Engineer: The target is a DUF971 domain-containing protein from Paraburkholderia.

Target sequence: MNTPLEVRNAPDALSLVWPSGETQRFAHADLRRACPCAACRSARLGGNTLEIAEAIRVREIAPMGYGVQLVFSDGHDRGIFPWRWFEQFDARR

Starting nanobody, numbered sequentially: QVQLVESGGGSVQAGGSLRLSCAASGTILSNYVVGWFRQAPGKEREGVAALNWARGATYYADSVKGRFTVSLDNAKNTVYLQMNSLKPEDTALYYCAAFEVRGTDYTIRYLKTYWGQGTQVTVSA

A model of the two together, with the target as the first chain:
Amino acid sequence: MNTPLEVRNAPDALSLVWPSGETQRFAHADLRRACPCAACRSARLGGNTLEIAEAIRVREIAPMGYGVQLVFSDGHDRGIFPWRWFEQFDARR
Amino acid sequence: QVQLVESGGGSVQAGGSLRLSCAASGTILSNYVVGWFRQAPGKEREGVAALNWARGATYYADSVKGRFTVSLDNAKNTVYLQMNSLKPEDTALYYCAAFEVRGTDYTIRYLKTYWGQGTQVTVSA
Repeated sequence: MNTPLEVRNAPDALSLVWPSGETQRFAHADLRRACPCAACRSARLGGNTLEIAEAIRVREIAPMGYGVQLVFSDGHDRGIFPWRWFEQFDARR
Repeated sequence: QVQLVESGGGSVQAGGSLRLSCAASGTILSNYVVGWFRQAPGKEREGVAALNWARGATYYADSVKGRFTVSLDNAKNTVYLQMNSLKPEDTALYYCAAFEVRGTDYTIRYLKTYWGQGTQVTVSA
């Protein structure tokens, strides 16, 4: 299991730095749309498109060991993104 | 020197319960993000549950949500994993880990991770 060296919540993006030296950046709205919590995943599988404002922000980040919790400005706080999620996203590039 | 020692593993029939313990020495677990992980033969290690004491937050993998509960006893410096309604699929070597993390609301840096040696859980049909 890879753990990033740093997770930074910038005003426009969330960035990660990995031990390999690789970096990733994610727009806050993209993270909200892709939230892996059960409710969000169920909505996507049911074909429902969530209306997410482009002004949405990650308000708070919290470490969870095997991932990071993101608390969004719309009050959504159930999003815990495991490190595997970030690794899988990068693998599609 | 930080040491984590797991205990409480064993064999149980499906539907049974076990409580795993992870006792720490050389540090105070409430200063860490503490997690439970498991690895079945031939599979990758996966996160099962985590506890961020400072934030009062817990997390559970979907496969164990509603069946497993993580908690910490500060006085005993011990984190627990209560495992109920066990299934054969839960058979694995279970590890605890303590993640040393520093940061603010804007930046989190992951420093050192301490791992226990693991305790075996075997669930028979």

All structures and binding outcomes here are computed, not measured.

What does the nanobody mutation D105Y in CDR3 do?

Analyst: Predicted binding is essentially unchanged, so it is not kept. Tyrosine removes a negative charge near the target's E60, but the variant's placement is too uncertain to interpret.

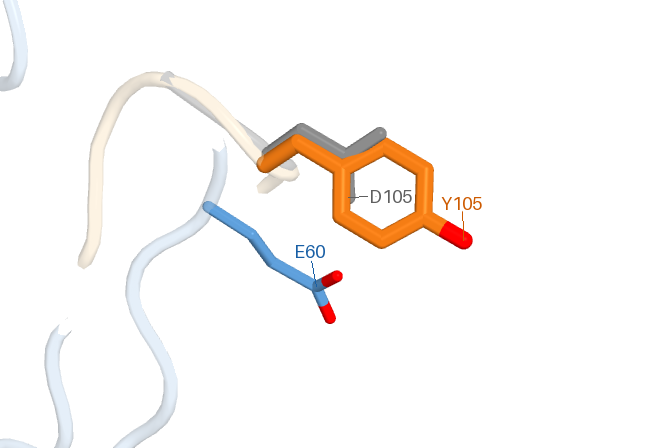
D105Y beside E60, with the old side chain gray, the new one orange and target residues blue. Throughout, dashed lines are the polar contacts of just the one model drawn; the discussion ignores those that don't recur across predictions.

Engineer: And F99M/D105E/Y110R, all in CDR3?

Analyst: They are predicted to impair binding. F99 lay against the target's M1 and G65, and Y110 against its T3, P4, P63 and W83. Losing two aromatic rings may be costly, but no reliable pose emerges to show it.

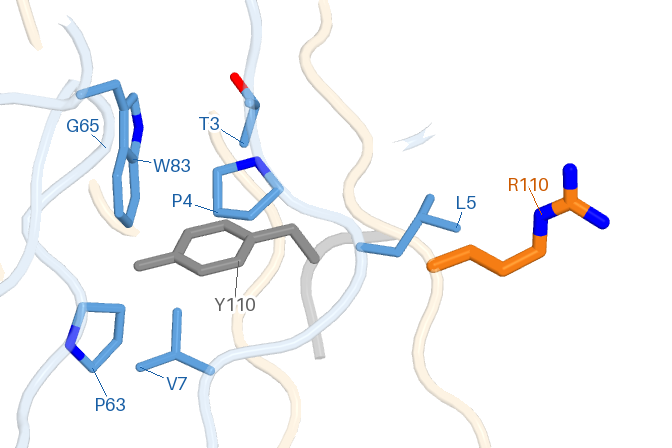
Y110R laid onto the earlier pose, near target P4, P63 and W83.

Engineer: What about V33P in CDR1?

Analyst: Predicted binding is improved, making this the running best. Like valine, proline rests on the target's P63 and M64, and the nanobody's N52 now touches M64 too. The rigid ring may steady the loop against this nonpolar patch.

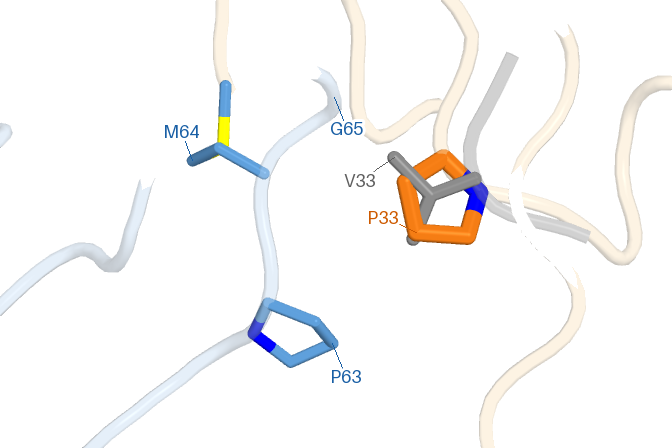
V33P with target P63, M64 and G65.

Engineer: How does N52W in CDR2 fare?

Analyst: Predicted binding is far weaker. Asparagine hydrogen-bonded to the backbone of target P63. Tryptophan is probably too bulky to fit there, though the model cannot place the variant with confidence.

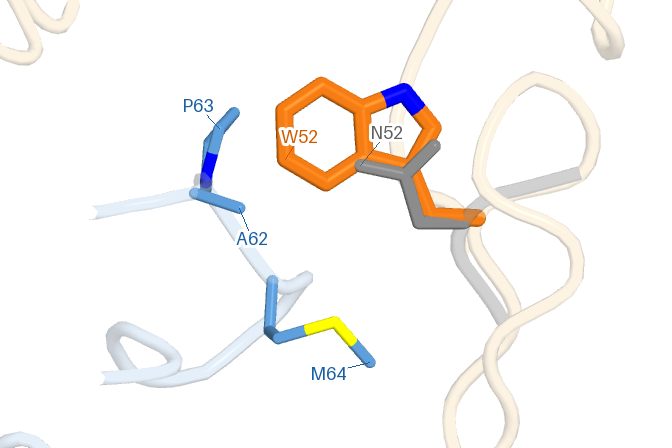
N52W laid onto the earlier pose, with target A62, P63 and M64.

Engineer: And A57S, in the same loop?

Analyst: It is predicted to be helpful and joins the running best. Serine keeps alanine's contact with target M64 and adds a hydrogen bond to Q69, a likely benefit for little extra bulk.

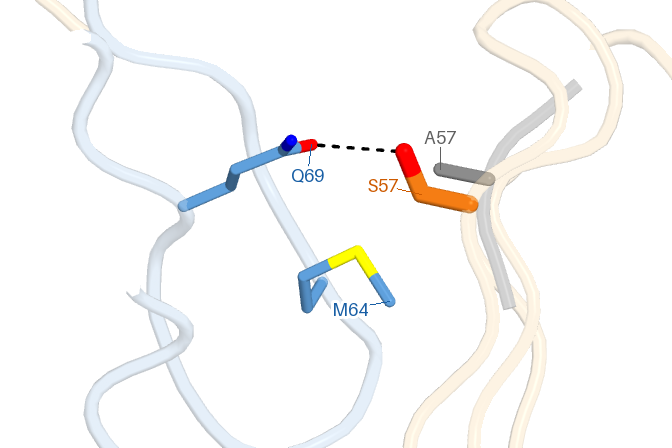
A57S with target M64 and Q69.

Engineer: What happens with R55E/R109L?

Analyst: The pair is far inferior by the score. R55 in CDR2 formed a salt bridge with target E60, and R109 in CDR3 another with E6. Both become impossible, and E55 could repel E60, although no dependable pose confirms that.

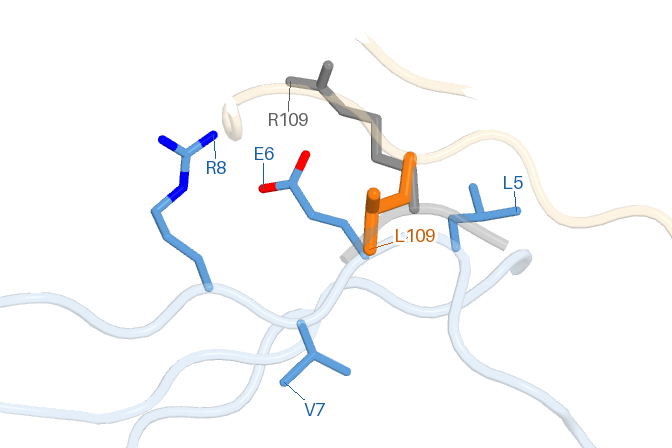
R109L laid onto the earlier pose, near target E6 and R8.

Engineer: And V34S/R55Y?

Analyst: Predicted binding is reduced. Tyrosine still touches the target's A62 and hydrogen-bonds to E60, but gives up the salt bridge and the bond to Q69. The missing charge may matter, though V34S in CDR1 also removes a faint contact with target G65.

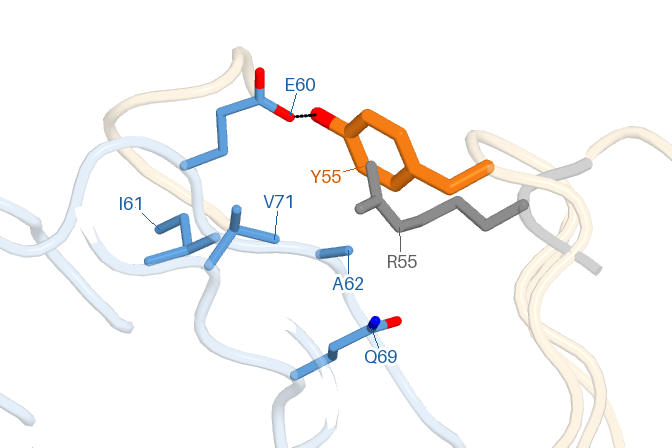
R55Y with target E60, A62 and Q69.

Engineer: What about S57Y/T107R?

Analyst: Together they are predicted to be harmful. R107 in CDR3 gains a salt bridge with target E6. Y57 spreads over the target's A62, M64 and Q69, but both it and nanobody R55 lose their hydrogen bonds to Q69. Crowding in CDR2 may outweigh the gain.

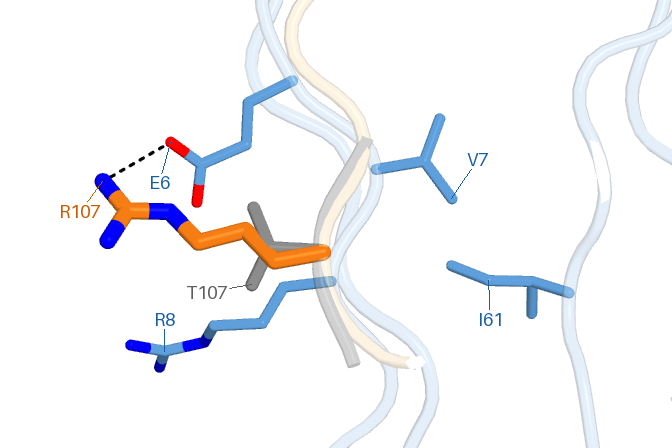
T107R with target E6 and R8.

Engineer: How about P33K/Y106T?

Analyst: Predicted binding is weaker. Threonine preserves CDR3's backbone bond with target N9, while lysine keeps the contact with P63 but loses M64. A flexible, charged residue may suit that patch poorly, though neither mutation appears alone.

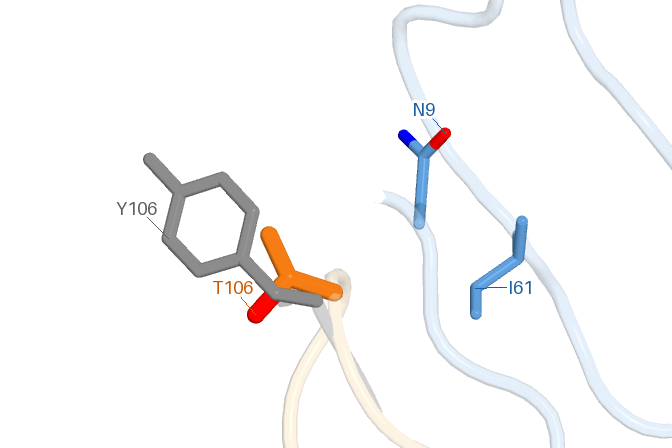
Y106T with target N9 and I61.

Engineer: And D105S?

Analyst: It is predicted to be harmless, without a gain, and is set aside. Aspartate only grazed target I61, whereas the serine variant bonds to it backbone to backbone and touches E60. Those contacts bring no evident advantage.

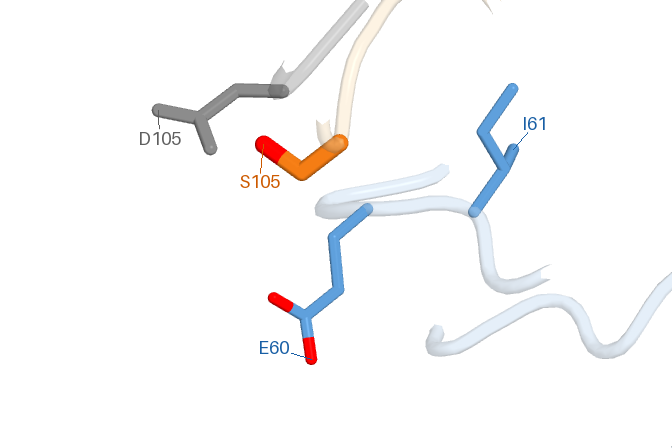
D105S with target E60 and I61.

Engineer: What does F99Y/Y106N do?

Analyst: The pair is superior by the score and is carried forward. Y99 keeps phenylalanine's contact with target G65, adds a hydrogen bond to its backbone and reaches T3. N106 retains the backbone bond with target N9 and adds a side-chain bond. Either could explain the gain.

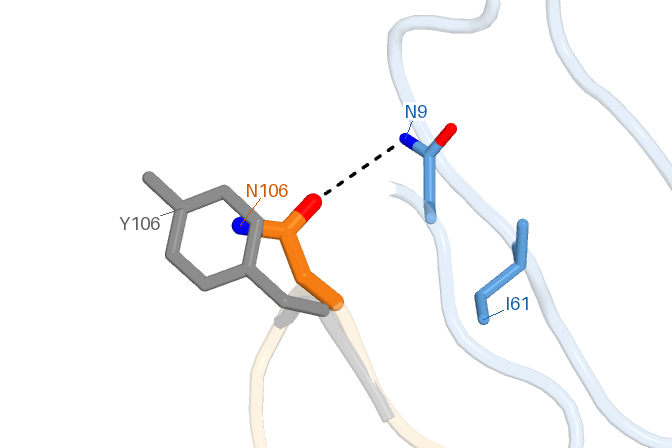
Y106N with target N9 and I61.

Engineer: And R55N/Y110M?

Analyst: Predicted binding is sharply reduced. The shorter N55 loses target E60 and A62 and only brushes Q69. M110 keeps most of tyrosine's neighbors but leaves P63, and nanobody N52 loses its bond to that residue. The damage seems spread across both loops.

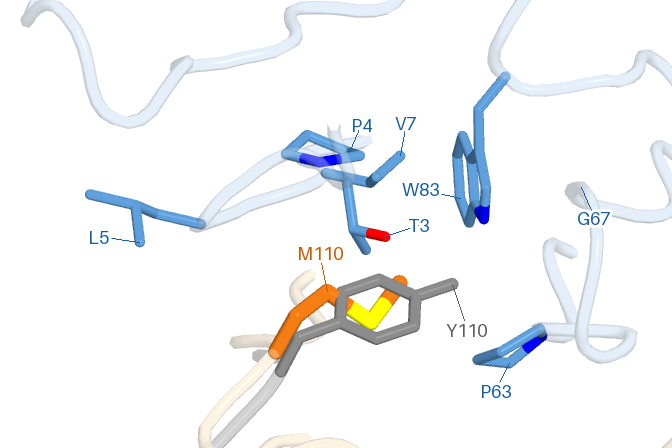
Y110M with target P4, L5, P63 and W83.

Engineer: What about S57N/T58Q/Y110S?

Analyst: They are predicted to impair binding severely. N57 preserves serine's contacts, and position 58 was already peripheral. S110 bonds to the backbone of target P4 and L5 but loses the ring's packing against T3, P4, P63 and W83, making it the likeliest cause.

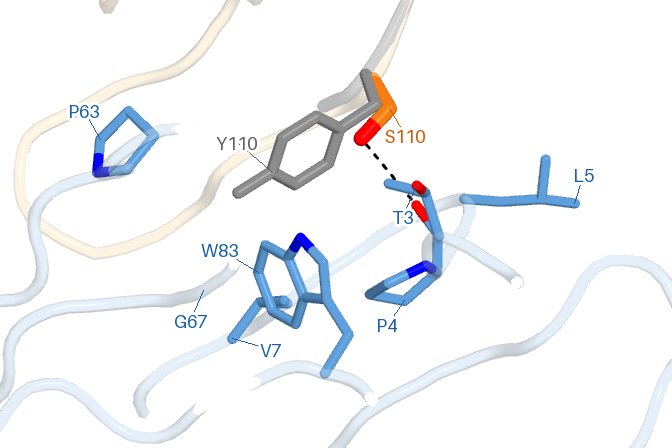
Y110S with target T3, P4, P63 and W83.

Engineer: And P33I/N52F?

Analyst: Predicted binding is much weaker, with no trustworthy pose. Both original residues met the target's P63 and M64. Phenylalanine cannot make asparagine's hydrogen bond, which echoes N52W, though isoleucine may contribute.

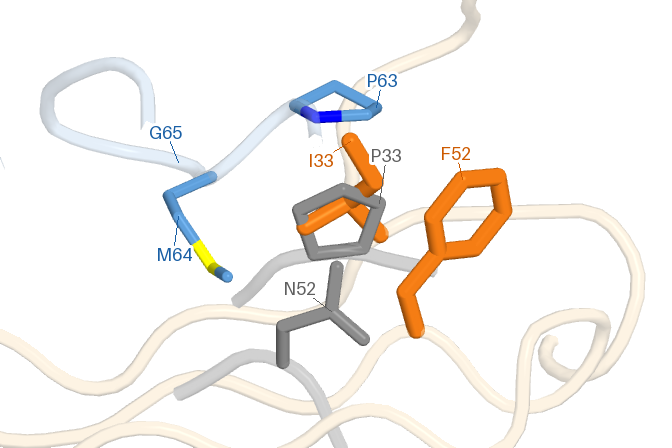
P33I/N52F with target P63, M64 and G65.

Engineer: How does V34S/N52Y/T58F fare?

Analyst: It is predicted to be very harmful. None of the new residues holds a steady target contact, so the bond from position 52 to target P63 goes, as does nanobody S57's bond to Q69. An aromatic at 52 is again a suspect.

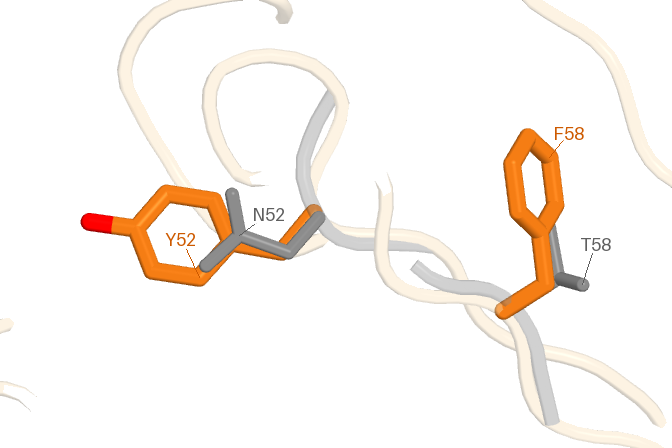
N52Y/T58F with the old binder laid onto the new pose and no target residue close enough to draw.

Engineer: What about Y32L/G103A/T107Y?

Analyst: Predicted binding is stronger, and this becomes the running best. In CDR3, A103 touches target P63, where glycine made no lasting contact. Y107 keeps threonine's contact with target E6, adds a hydrogen bond to it and lies against R8. Position 32 in CDR1 stays off the interface. The individual contributions cannot be separated.

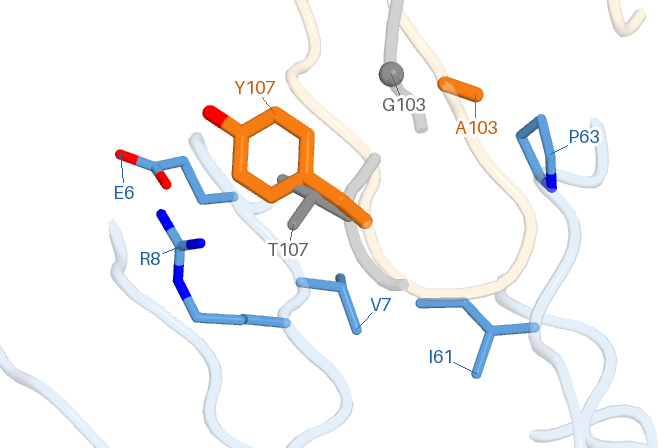
T107Y and G103A with target E6, R8 and P63.

Engineer: And P33F/D105E/Y110L?

Analyst: Predicted binding is greatly reduced. F33 loses target M64 and L110 loses P4 and W83, while E105 keeps aspartate's contacts with E60 and I61. The lost packing is the more plausible explanation.

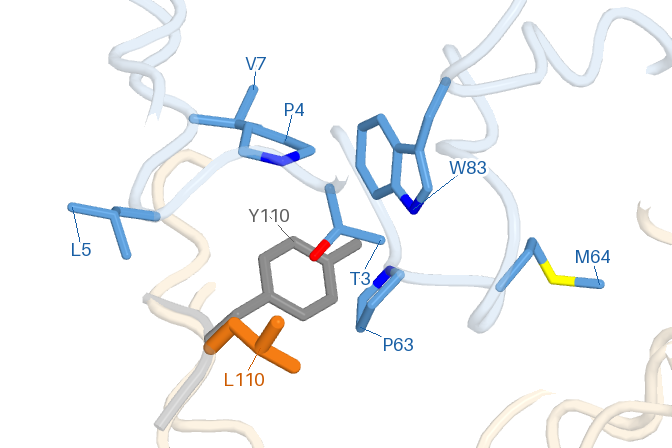
Y110L with target T3, P4 and W83.

Engineer: What does D105S do in this background?

Analyst: Predicted binding is again about the same, so aspartate stays. Serine removes the like charge beside target E60 and keeps the backbone bond with I61, suggesting that the repulsion costs little.

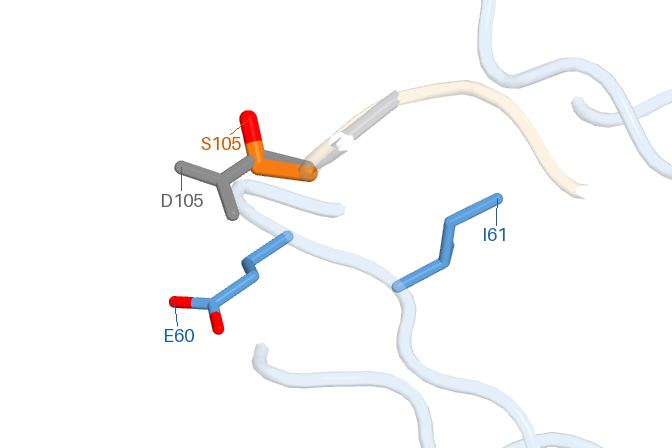
D105S with target E60 and I61.

Engineer: Which design is best overall?

Analyst: The one carrying Y32L/V33P/A57S/F99Y/G103A/Y106N/T107Y. Its predicted binding is far stronger than the starting design's, with moderate confidence in the modelled interface.

Its sequence: QVQLVESGGGSVQAGGSLRLSCAASGTILSNLPVGWFRQAPGKEREGVAALNWARGSTYYADSVKGRFTVSLDNAKNTVYLQMNSLKPEDTALYYCAAYEVRATDNYIRYLKTYWGQGTQVTVSA

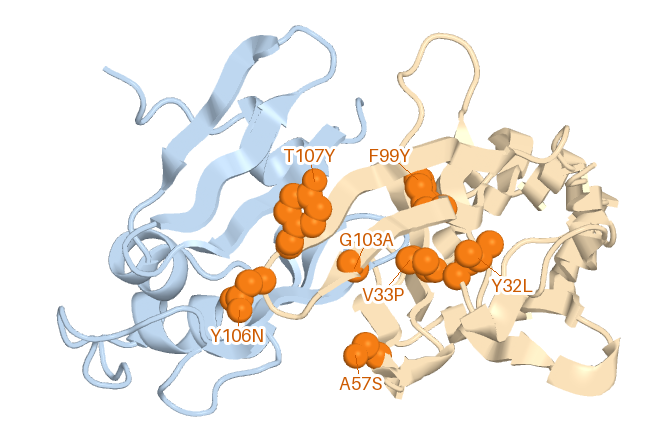
The final complex, with the target pale blue, the binder pale orange and side chains that differ from the start as orange spheres.

Engineer: What does this target want from a binder?

Analyst: The predictions favor a CDR3 that runs along the target's strand, with nanobody positions 106, 108 and 110 making backbone bonds to N9, V7 and L5. Hydrophobic I108 sits among the target's V7, I61, P63 and V68, and aromatic Y110 covers its P4 and W83. The best design also has hydrogen-bonding side chains at 99, 106 and 107 and alanine at 103, though these arrived in groups.

Around the target's P63, M64 and Q69, the predictions favor compact residues: proline at 33, asparagine at 52 and serine at 57. Arginines at 55 and 109 complement the target's E60 and E6. In the framework, F37 meets target Y66, and E44 and D62 pair with target R84 and R41, but no trial varies them.

Position 105 appears tolerant. The changes to avoid are aromatics at 52, large residues at 33, and loss of R55 or Y110, bearing in mind that only N52W shows its predicted harm in isolation.